# Reshaping a minibinder for mitochondrial ATP synthase subunit s

The target is mitochondrial ATP synthase subunit s from Strongyloidea, possibly a single domain of it: MKGVFTLKIYSLRRRIAERLSNRFNEKRINEIGPDLACLEWLMECGSTEIDASDSAIANEGFKYFRDLRHLEVLKMNFCDYFDDDAIRELALGRPAATLRDIEIVLNPSVSDGAVYWLSRLTALRRAHFYFLPYVSNRQWFIRQLKLALPRSEVILFSRNS

The starting design is a 70-residue minibinder: MRRLRSPLIRGIEVIAPISLNGRDYLLLRLSDGTYIIIDTRGRIVDEFRASSPEEAKRLARERLRRHARQ

Computed backbone of the complex, before any changes:
């Protein structure tokens, strides 16, 4: 593990609850939900690594990632509510130039079309995908990503037939 | 102050993919140190403790082989 700060969303939410004025955080949570309020707080802290796994984050939530200036590692495992447009949000934001590692386990909606946006994440060094049922042409997916991102380690582990 | 039970609080680490007898699995480590094996639908096939990721990989294959024999 790197010696760099590793900041996990679940740890931050607990720390937020313990340290901040409940009045301020409760209003924001009521307005946009706990997941998005946590992500908004992470934006202010300049996070480099985020684990948003097993969350209700949807495409709209990825707009909060667009302004993260130093995001290098993003894990989004077991997230049912985002699709290729979430990756589009990353590609249209600051993470396009900084994101080095992306991991997605078992997402029902990310498809072959994600290649278009993943290809724009030019800093990627590890693109690890496991159990993406809507990626139908796996060989093409891997081939295109390796062509666009030749320095990236691409894993697409298939669903069993 | 409201206590939250959001999935964002949980950490899940991918340890290794496993292919056995034409079926695919994924070995994961939960934040409490428990190892689980999931299938391609995300269903938990087995759950166990191990002293290291290397031991967990060996045990996972062994456990999956026993399951397949039945």
């Amino acid at each position: 593990m790197k010696g760099v700060f590793t900041l996990k969303i679940y740890s931050l939410r607990r720390r937020i609850a313990e340290r901040l004025s409940n009045r301020f955080n409760e209003k924001r949570i009521n307005e946009i939900g706990p997941d998005l309020a946590c992500l908004e707080w992470l934006m202010e802290c300049g996070s480099t690594e985020i684990d948003a796994s097993d969350s209700a984050i949807a495409n709209e939530g990825f707009k909060y990632f667009r302004d993260l200036r130093h995001l290098e590692v993003l894990k989004m495992n077991f997230c049912d509510y985002f699709d290729d447009d979430a990756i589009r949000e990353l590609a249209l934001g600051r993470p396009a130039a900084t994101l080095r590692d992306i991991e997605i386990v078992l997402n029902p909606s990310v498809s072959d079309g994600a290649v278009y946006w993943l290809s724009r994440l030019t800093a990627l060094r590890r693109a690890h995908f496991y159990f993406l049922p809507y990626v139908s042409n796996r060989q093409w997916f891997i081939r295109q990503l390796k062509l666009a991102l030749p320095r990236s380690e691409v894993i697409l582990f298939s669903r069993n037939s | 102050m409201r206590r939250l039970r959001s999935p964002l609080i949980r950490g899940i680490e991918v340890i290794a993919p496993i292919s056995l007898n034409g079926r695919d699995y994924l070995l994961l480590r939960l934040s409490d140190g428990t190892y689980i094996i999931i299938d391609t639908r995300g269903r938990i096939v087995d759950e166990f403790r191990a002293s290291s990721p290397e031991e967990a990989k060996r045990l996972a294959r062994e456990r999956l082989r026993r399951h397949a024999r039945q």

The target site spans strands and loops. It offers aromatic and aliphatic side chains, including F78, V105, L106, Y130, F131 and F157, alongside polar and charged ones such as K8, D51, S53, D54, K75 and R159.

All structures and binding effects here are computed rather than measured. The starting design has no reliably predicted position on the target, and each variant is built from, and compared with, the best design so far.

## T40S

T40S produces tighter predicted binding. The binder now takes a defined position, with its loop residue S40 against target F131. Serine keeps threonine's hydroxyl but lacks its methyl group, which may let the loop fit more comfortably beside the ring. The replacement is kept.

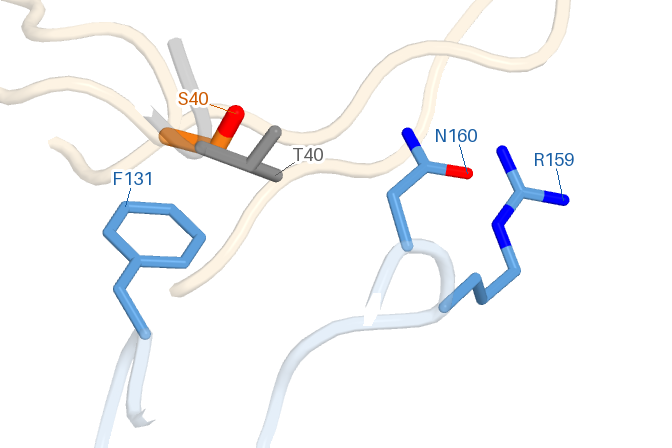
T40S, with the old side chain in gray, the new one in orange and target F131, R159 and N160 in blue. Here and below, any dashes link polar atoms that lie close in one sampled model; the text goes by what most predictions agree on, which may be fewer bonds.

## R3K/L28R

R3K/L28R appears detrimental to modelled binding. Binder R3 has no consistent partner, whereas L28, in the second strand, rests on target F78. After the replacements, the binder's placement becomes uncertain. Putting a charge into a hydrophobic contact is the likelier cause, though neither change is tested alone. Both are dropped.

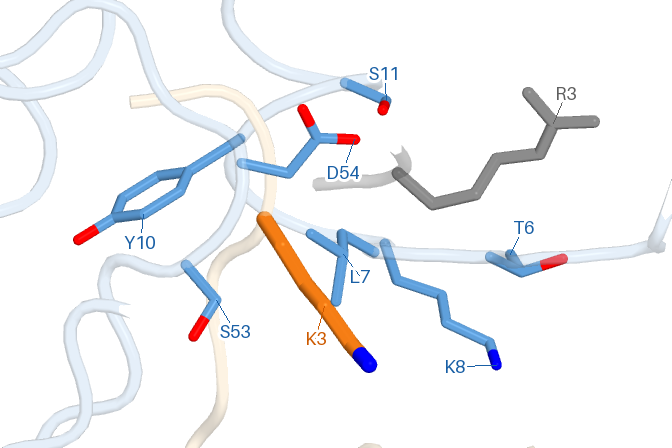
R3K, overlaid on the earlier design's pose, with target residues including K8, Y10, S53 and D54.

## G11S

The binder bearing G11S is predicted to underperform the best design so far. Its loop glycine makes no lasting contact, and serine only grazes target D51. Meanwhile the binder shifts, and its D24 stops packing against target R159. The loop may need glycine's backbone freedom, and G11 stays.

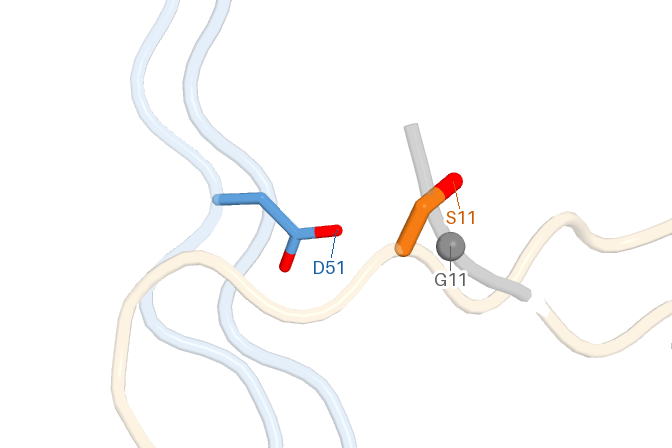
G11S beside target D51.

## G42I/E47Q

What G42I/E47Q produces is far weaker predicted binding. Beforehand, binder G42 brushes target L106 from a loop, and E47, in the fourth strand, has no regular partner. Afterwards, no clear binding arrangement emerges. A branched isoleucine could crowd or strain the loop, but its effect cannot be separated from E47Q. Neither is kept.

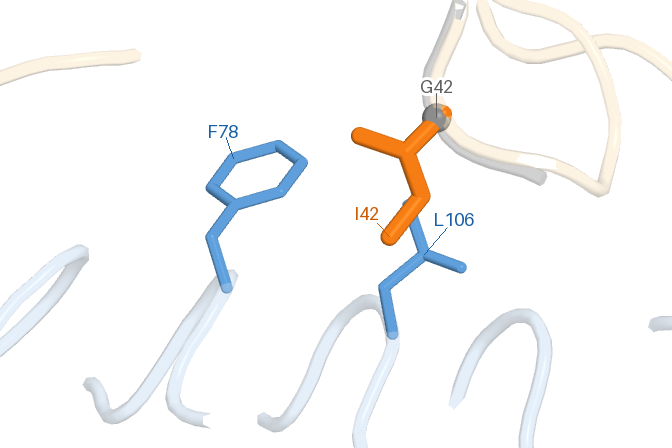
G42I, overlaid on the earlier design's pose, with target F78 and L106.

## R5L/I44V

R5L/I44V appears inconsequential for computed binding. Binder R5 lightly touches target D54 and binder I44 leans on target F5, while neither new loop residue holds a contact. The binder also moves, perhaps compensating for those losses. The pair is not carried forward.

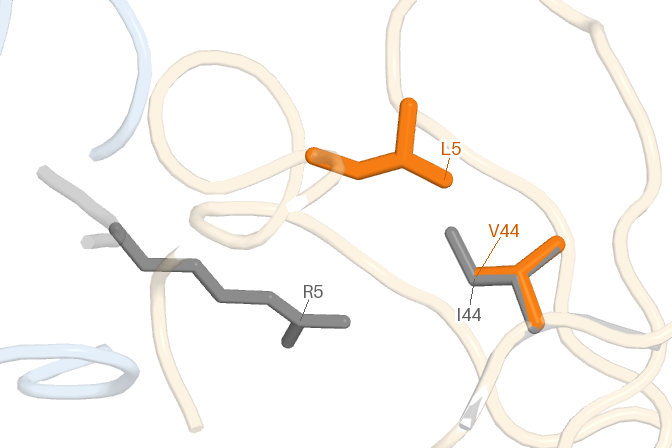
R5L/I44V, with the old binder overlaid on the new pose and no target residue near enough to draw.

## I12A

With I12A, the binder outperforms the best design so far in predicted binding. Its I12 lies against target F78, whereas the smaller alanine just reaches target K75. The binder repositions, and its I9 takes over on F78. Trimming one loop side chain seems to let another cover the ring in a better arrangement. A12 is kept.

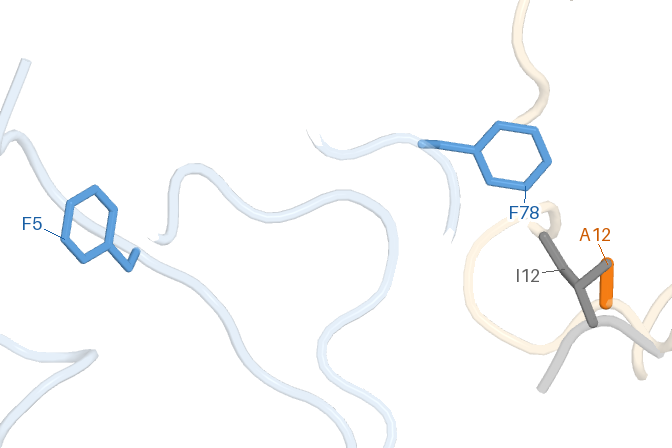
I12A with target F5 and F78.

## L8E/D39N

L8E/D39N yields tighter modelled binding. Locally, little changes: binder position 8 still has no stable contact, and N39 skims target F131 as D39 does. Elsewhere, binder S6 gains a hydrogen bond to target D54, binder I9 settles against target S53, and binder R10 stops packing on D54. The benefit may therefore be an indirect loop adjustment. Both replacements go forward, with their individual contributions unknown.

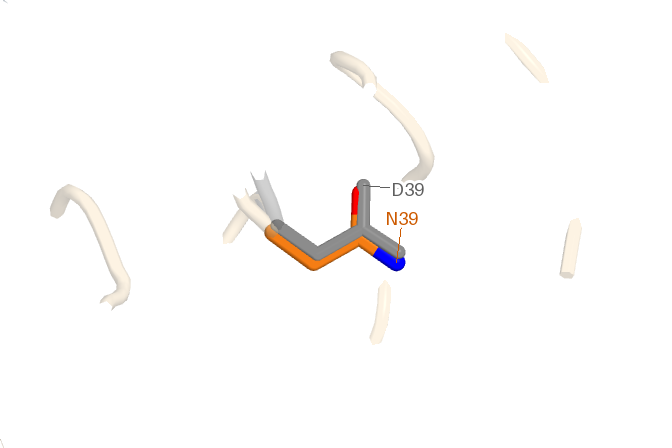
D39N, with no target residue close enough to show.

## N39W

N39W appears highly detrimental to predicted binding. Tryptophan loses asparagine's faint contact with target F131, and binder I9 comes away from target S53. The large indole finds no steady partner and may instead distort its loop. N39 stays.

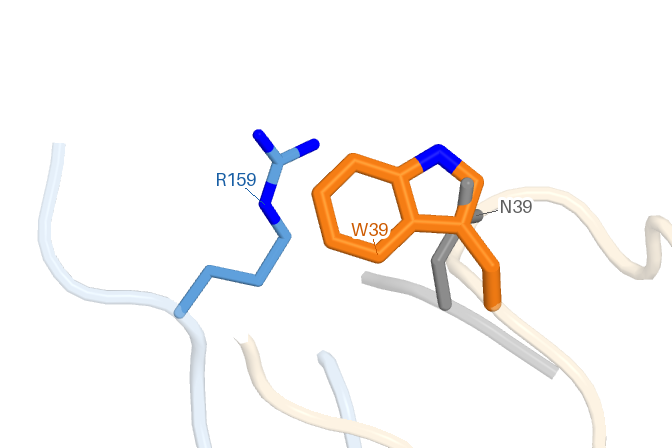
N39W with target R159.

## R10Q

The binder bearing R10Q is expected to perform like the best design so far. Arginine grazes target D51, S53 and D54, while glutamine lies against target Y10 and hydrogen-bonds to target S11. These new contacts may simply offset a lost attraction to the aspartates. The replacement is not adopted.

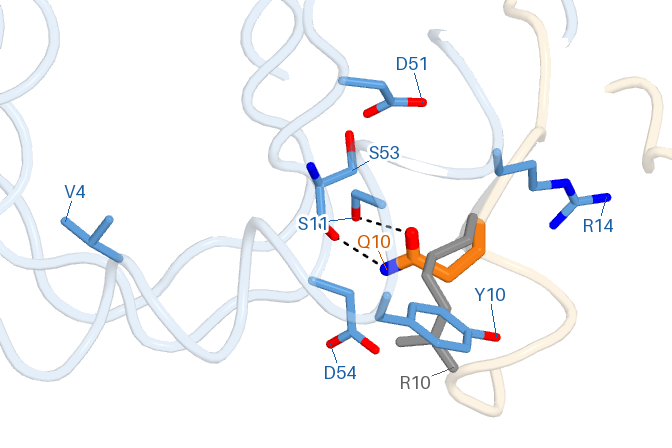
R10Q with target residues including Y10, S11, D51, S53 and D54.

## R61S

R61S leaves computed binding essentially unaltered. Neither side chain at this position in the binder's helix engages the target consistently. Binder R10 picks up packing against target Y10, without evident benefit. R61 is retained.

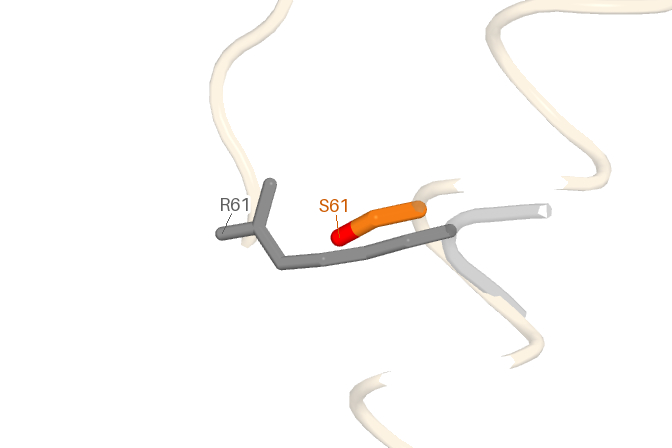
R61S, with no target residue within drawing range.

## N39H

N39H appears harmful to modelled binding. Histidine preserves the glancing contact with target F131, yet binder I9 again loses its packing on target S53. The penalty is smaller than with tryptophan, suggesting that this loop position grows less accommodating as the side chain grows bulkier. The design keeps N39.

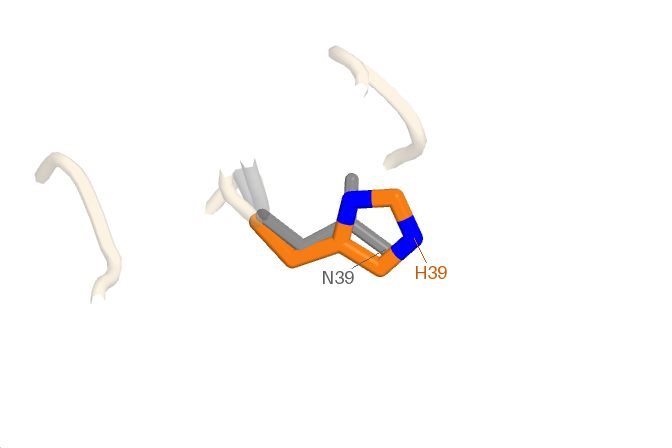
N39H, with no target residue near enough to appear.

## R10L/I36V

What R10L/I36V produces is tighter predicted binding. Binder position 10 trades light contacts with target D51, S53 and D54 for packing against target K8, whose long hydrocarbon stem can suit leucine. Binder position 36, in the third strand, has no persistent target contact before or after, but could affect the fold. Either replacement might be responsible, and both are kept.

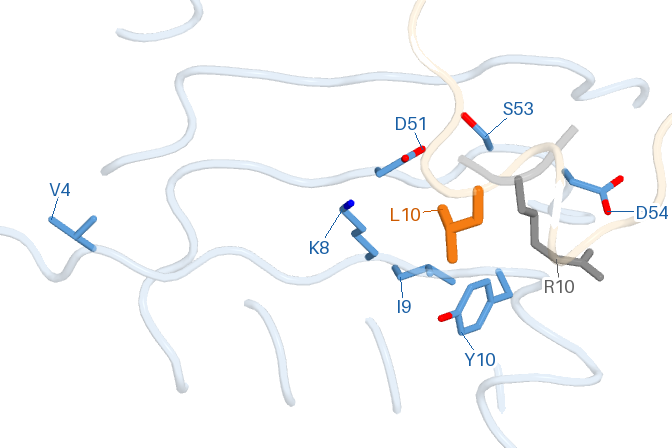
R10L with target residues including K8, Y10, D51, S53 and D54.

## G22H/D24T

G22H/D24T appears detrimental to computed binding. Beforehand, the binder holds target R159 through hydrogen bonds, from the backbone of loop residue G22 and from strand residue D24 to the arginine's backbone. D24 also nestles against target F131, F157 and S158.

In the variant, H22 makes no stable contact, and T24 meets target F131, F157 and R159 without hydrogen bonding. Binder I38 also leaves F131. The lost bonds and packing plausibly explain the decline, and the pair is dropped.

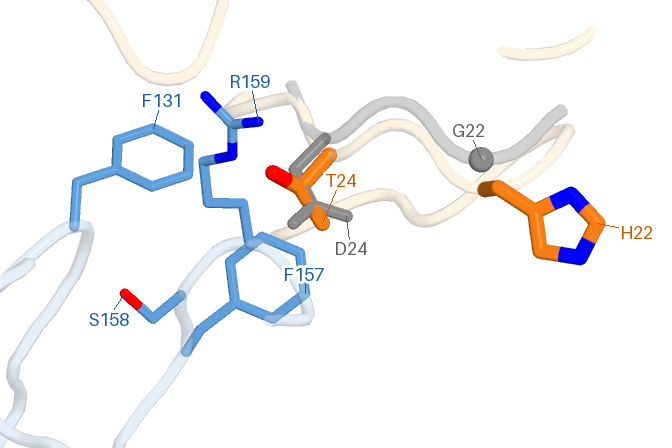
G22H/D24T with target F131, F157, S158 and R159.

## H67R

The H67R binder performs like the best design so far in the predictions. Neither histidine nor arginine finds a lasting target partner from this spot late in the helix, consistent with an added charge making little difference. H67 stays.

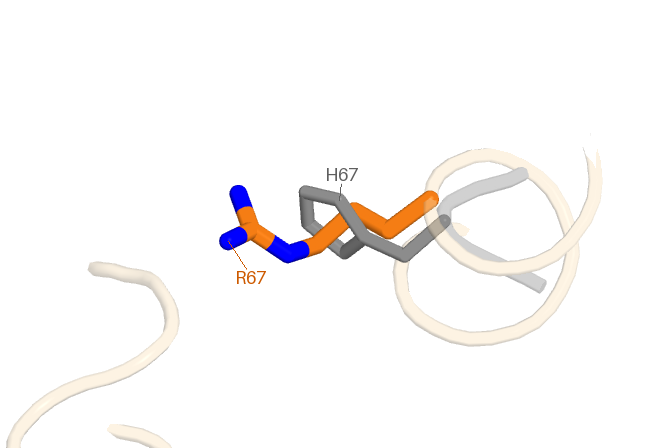
H67R, with no target residue close enough to draw.

## P7I/L10Q

P7I/L10Q gives roughly unchanged predicted binding. Binder position 7 has no steady contact either way. Q10 gives up leucine's packing on target K8 and only brushes target D51 and S53. The K8 contact thus seems dispensable, unless P7I compensates. Neither replacement is adopted.

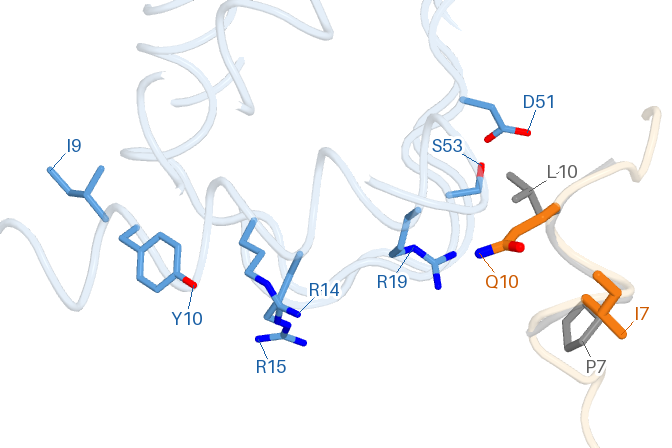
P7I/L10Q with target residues including Y10, R14, D51 and S53.

## S6E/L26M

S6E/L26M appears severely detrimental to modelled binding. Binder S6 hydrogen-bonds from its loop to target D54, while binder L26, in the second strand, sits against target V105, Y130 and F131. With both replaced, the binder cannot be placed reliably. Glutamate may repel D54, and flexible methionine may fit the hydrophobic patch less snugly, but the pair does not reveal which matters more. Both are discarded.

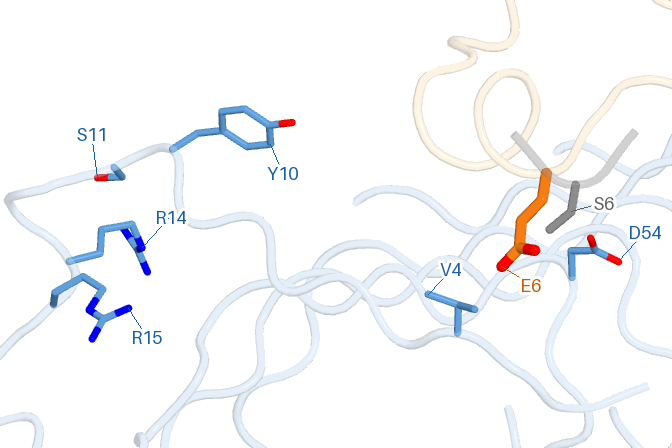
S6E with target residues including Y10, S11, R14 and D54.

## The resulting design

The best design overall carries L8E/R10L/I12A/I36V/D39N/T40S: MRRLRSPEILGAEVIAPISLNGRDYLLLRLSDGTYVIINSRGRIVDEFRASSPEEAKRLARERLRRHARQ

Its predicted binding is far better than the starting design's, and its interface is modelled with confidence.

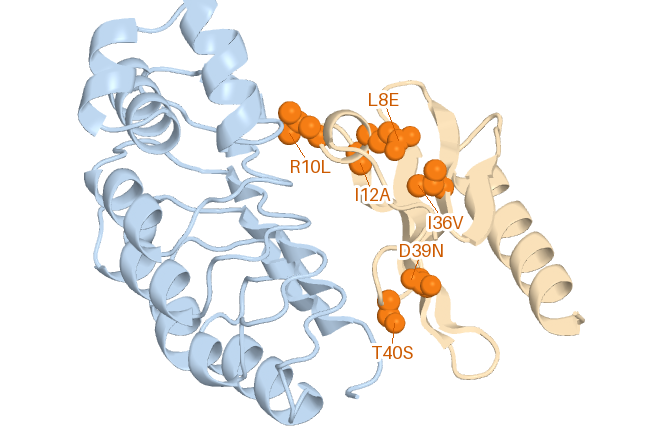
The whole final complex, with the target in pale blue, the binder in pale orange and side chains that differ from the start as orange spheres.

## What this target wants from a binder

The predictions favor aliphatic side chains over the target's aromatic rings. Binder L4 and I9 cover target F78. From the binder's strands, V14 meets target Y130, P17 meets Y130 and F157, L26 spans V105, Y130 and F131, and I38 rests on F131.

Around that packing, they favor short polar side chains and backbone hydrogen bonds. Binder S6 bonds to target D54, the backbone of binder A12 to target K75, and binder G22 and D24 to target R159. Compact residues also suit the binder's loops: glycine at 11, alanine at 12, asparagine at 39 and serine at 40. Binder position 10 is more permissive, as are helix positions 61 and 67.

The predictions disfavor rings at binder position 39 and serine at 11. With less certainty, because the evidence comes from paired replacements, they also argue against an acid at binder position 6, a charge at 28, bulk at 42, and disturbing G22, D24 or L26.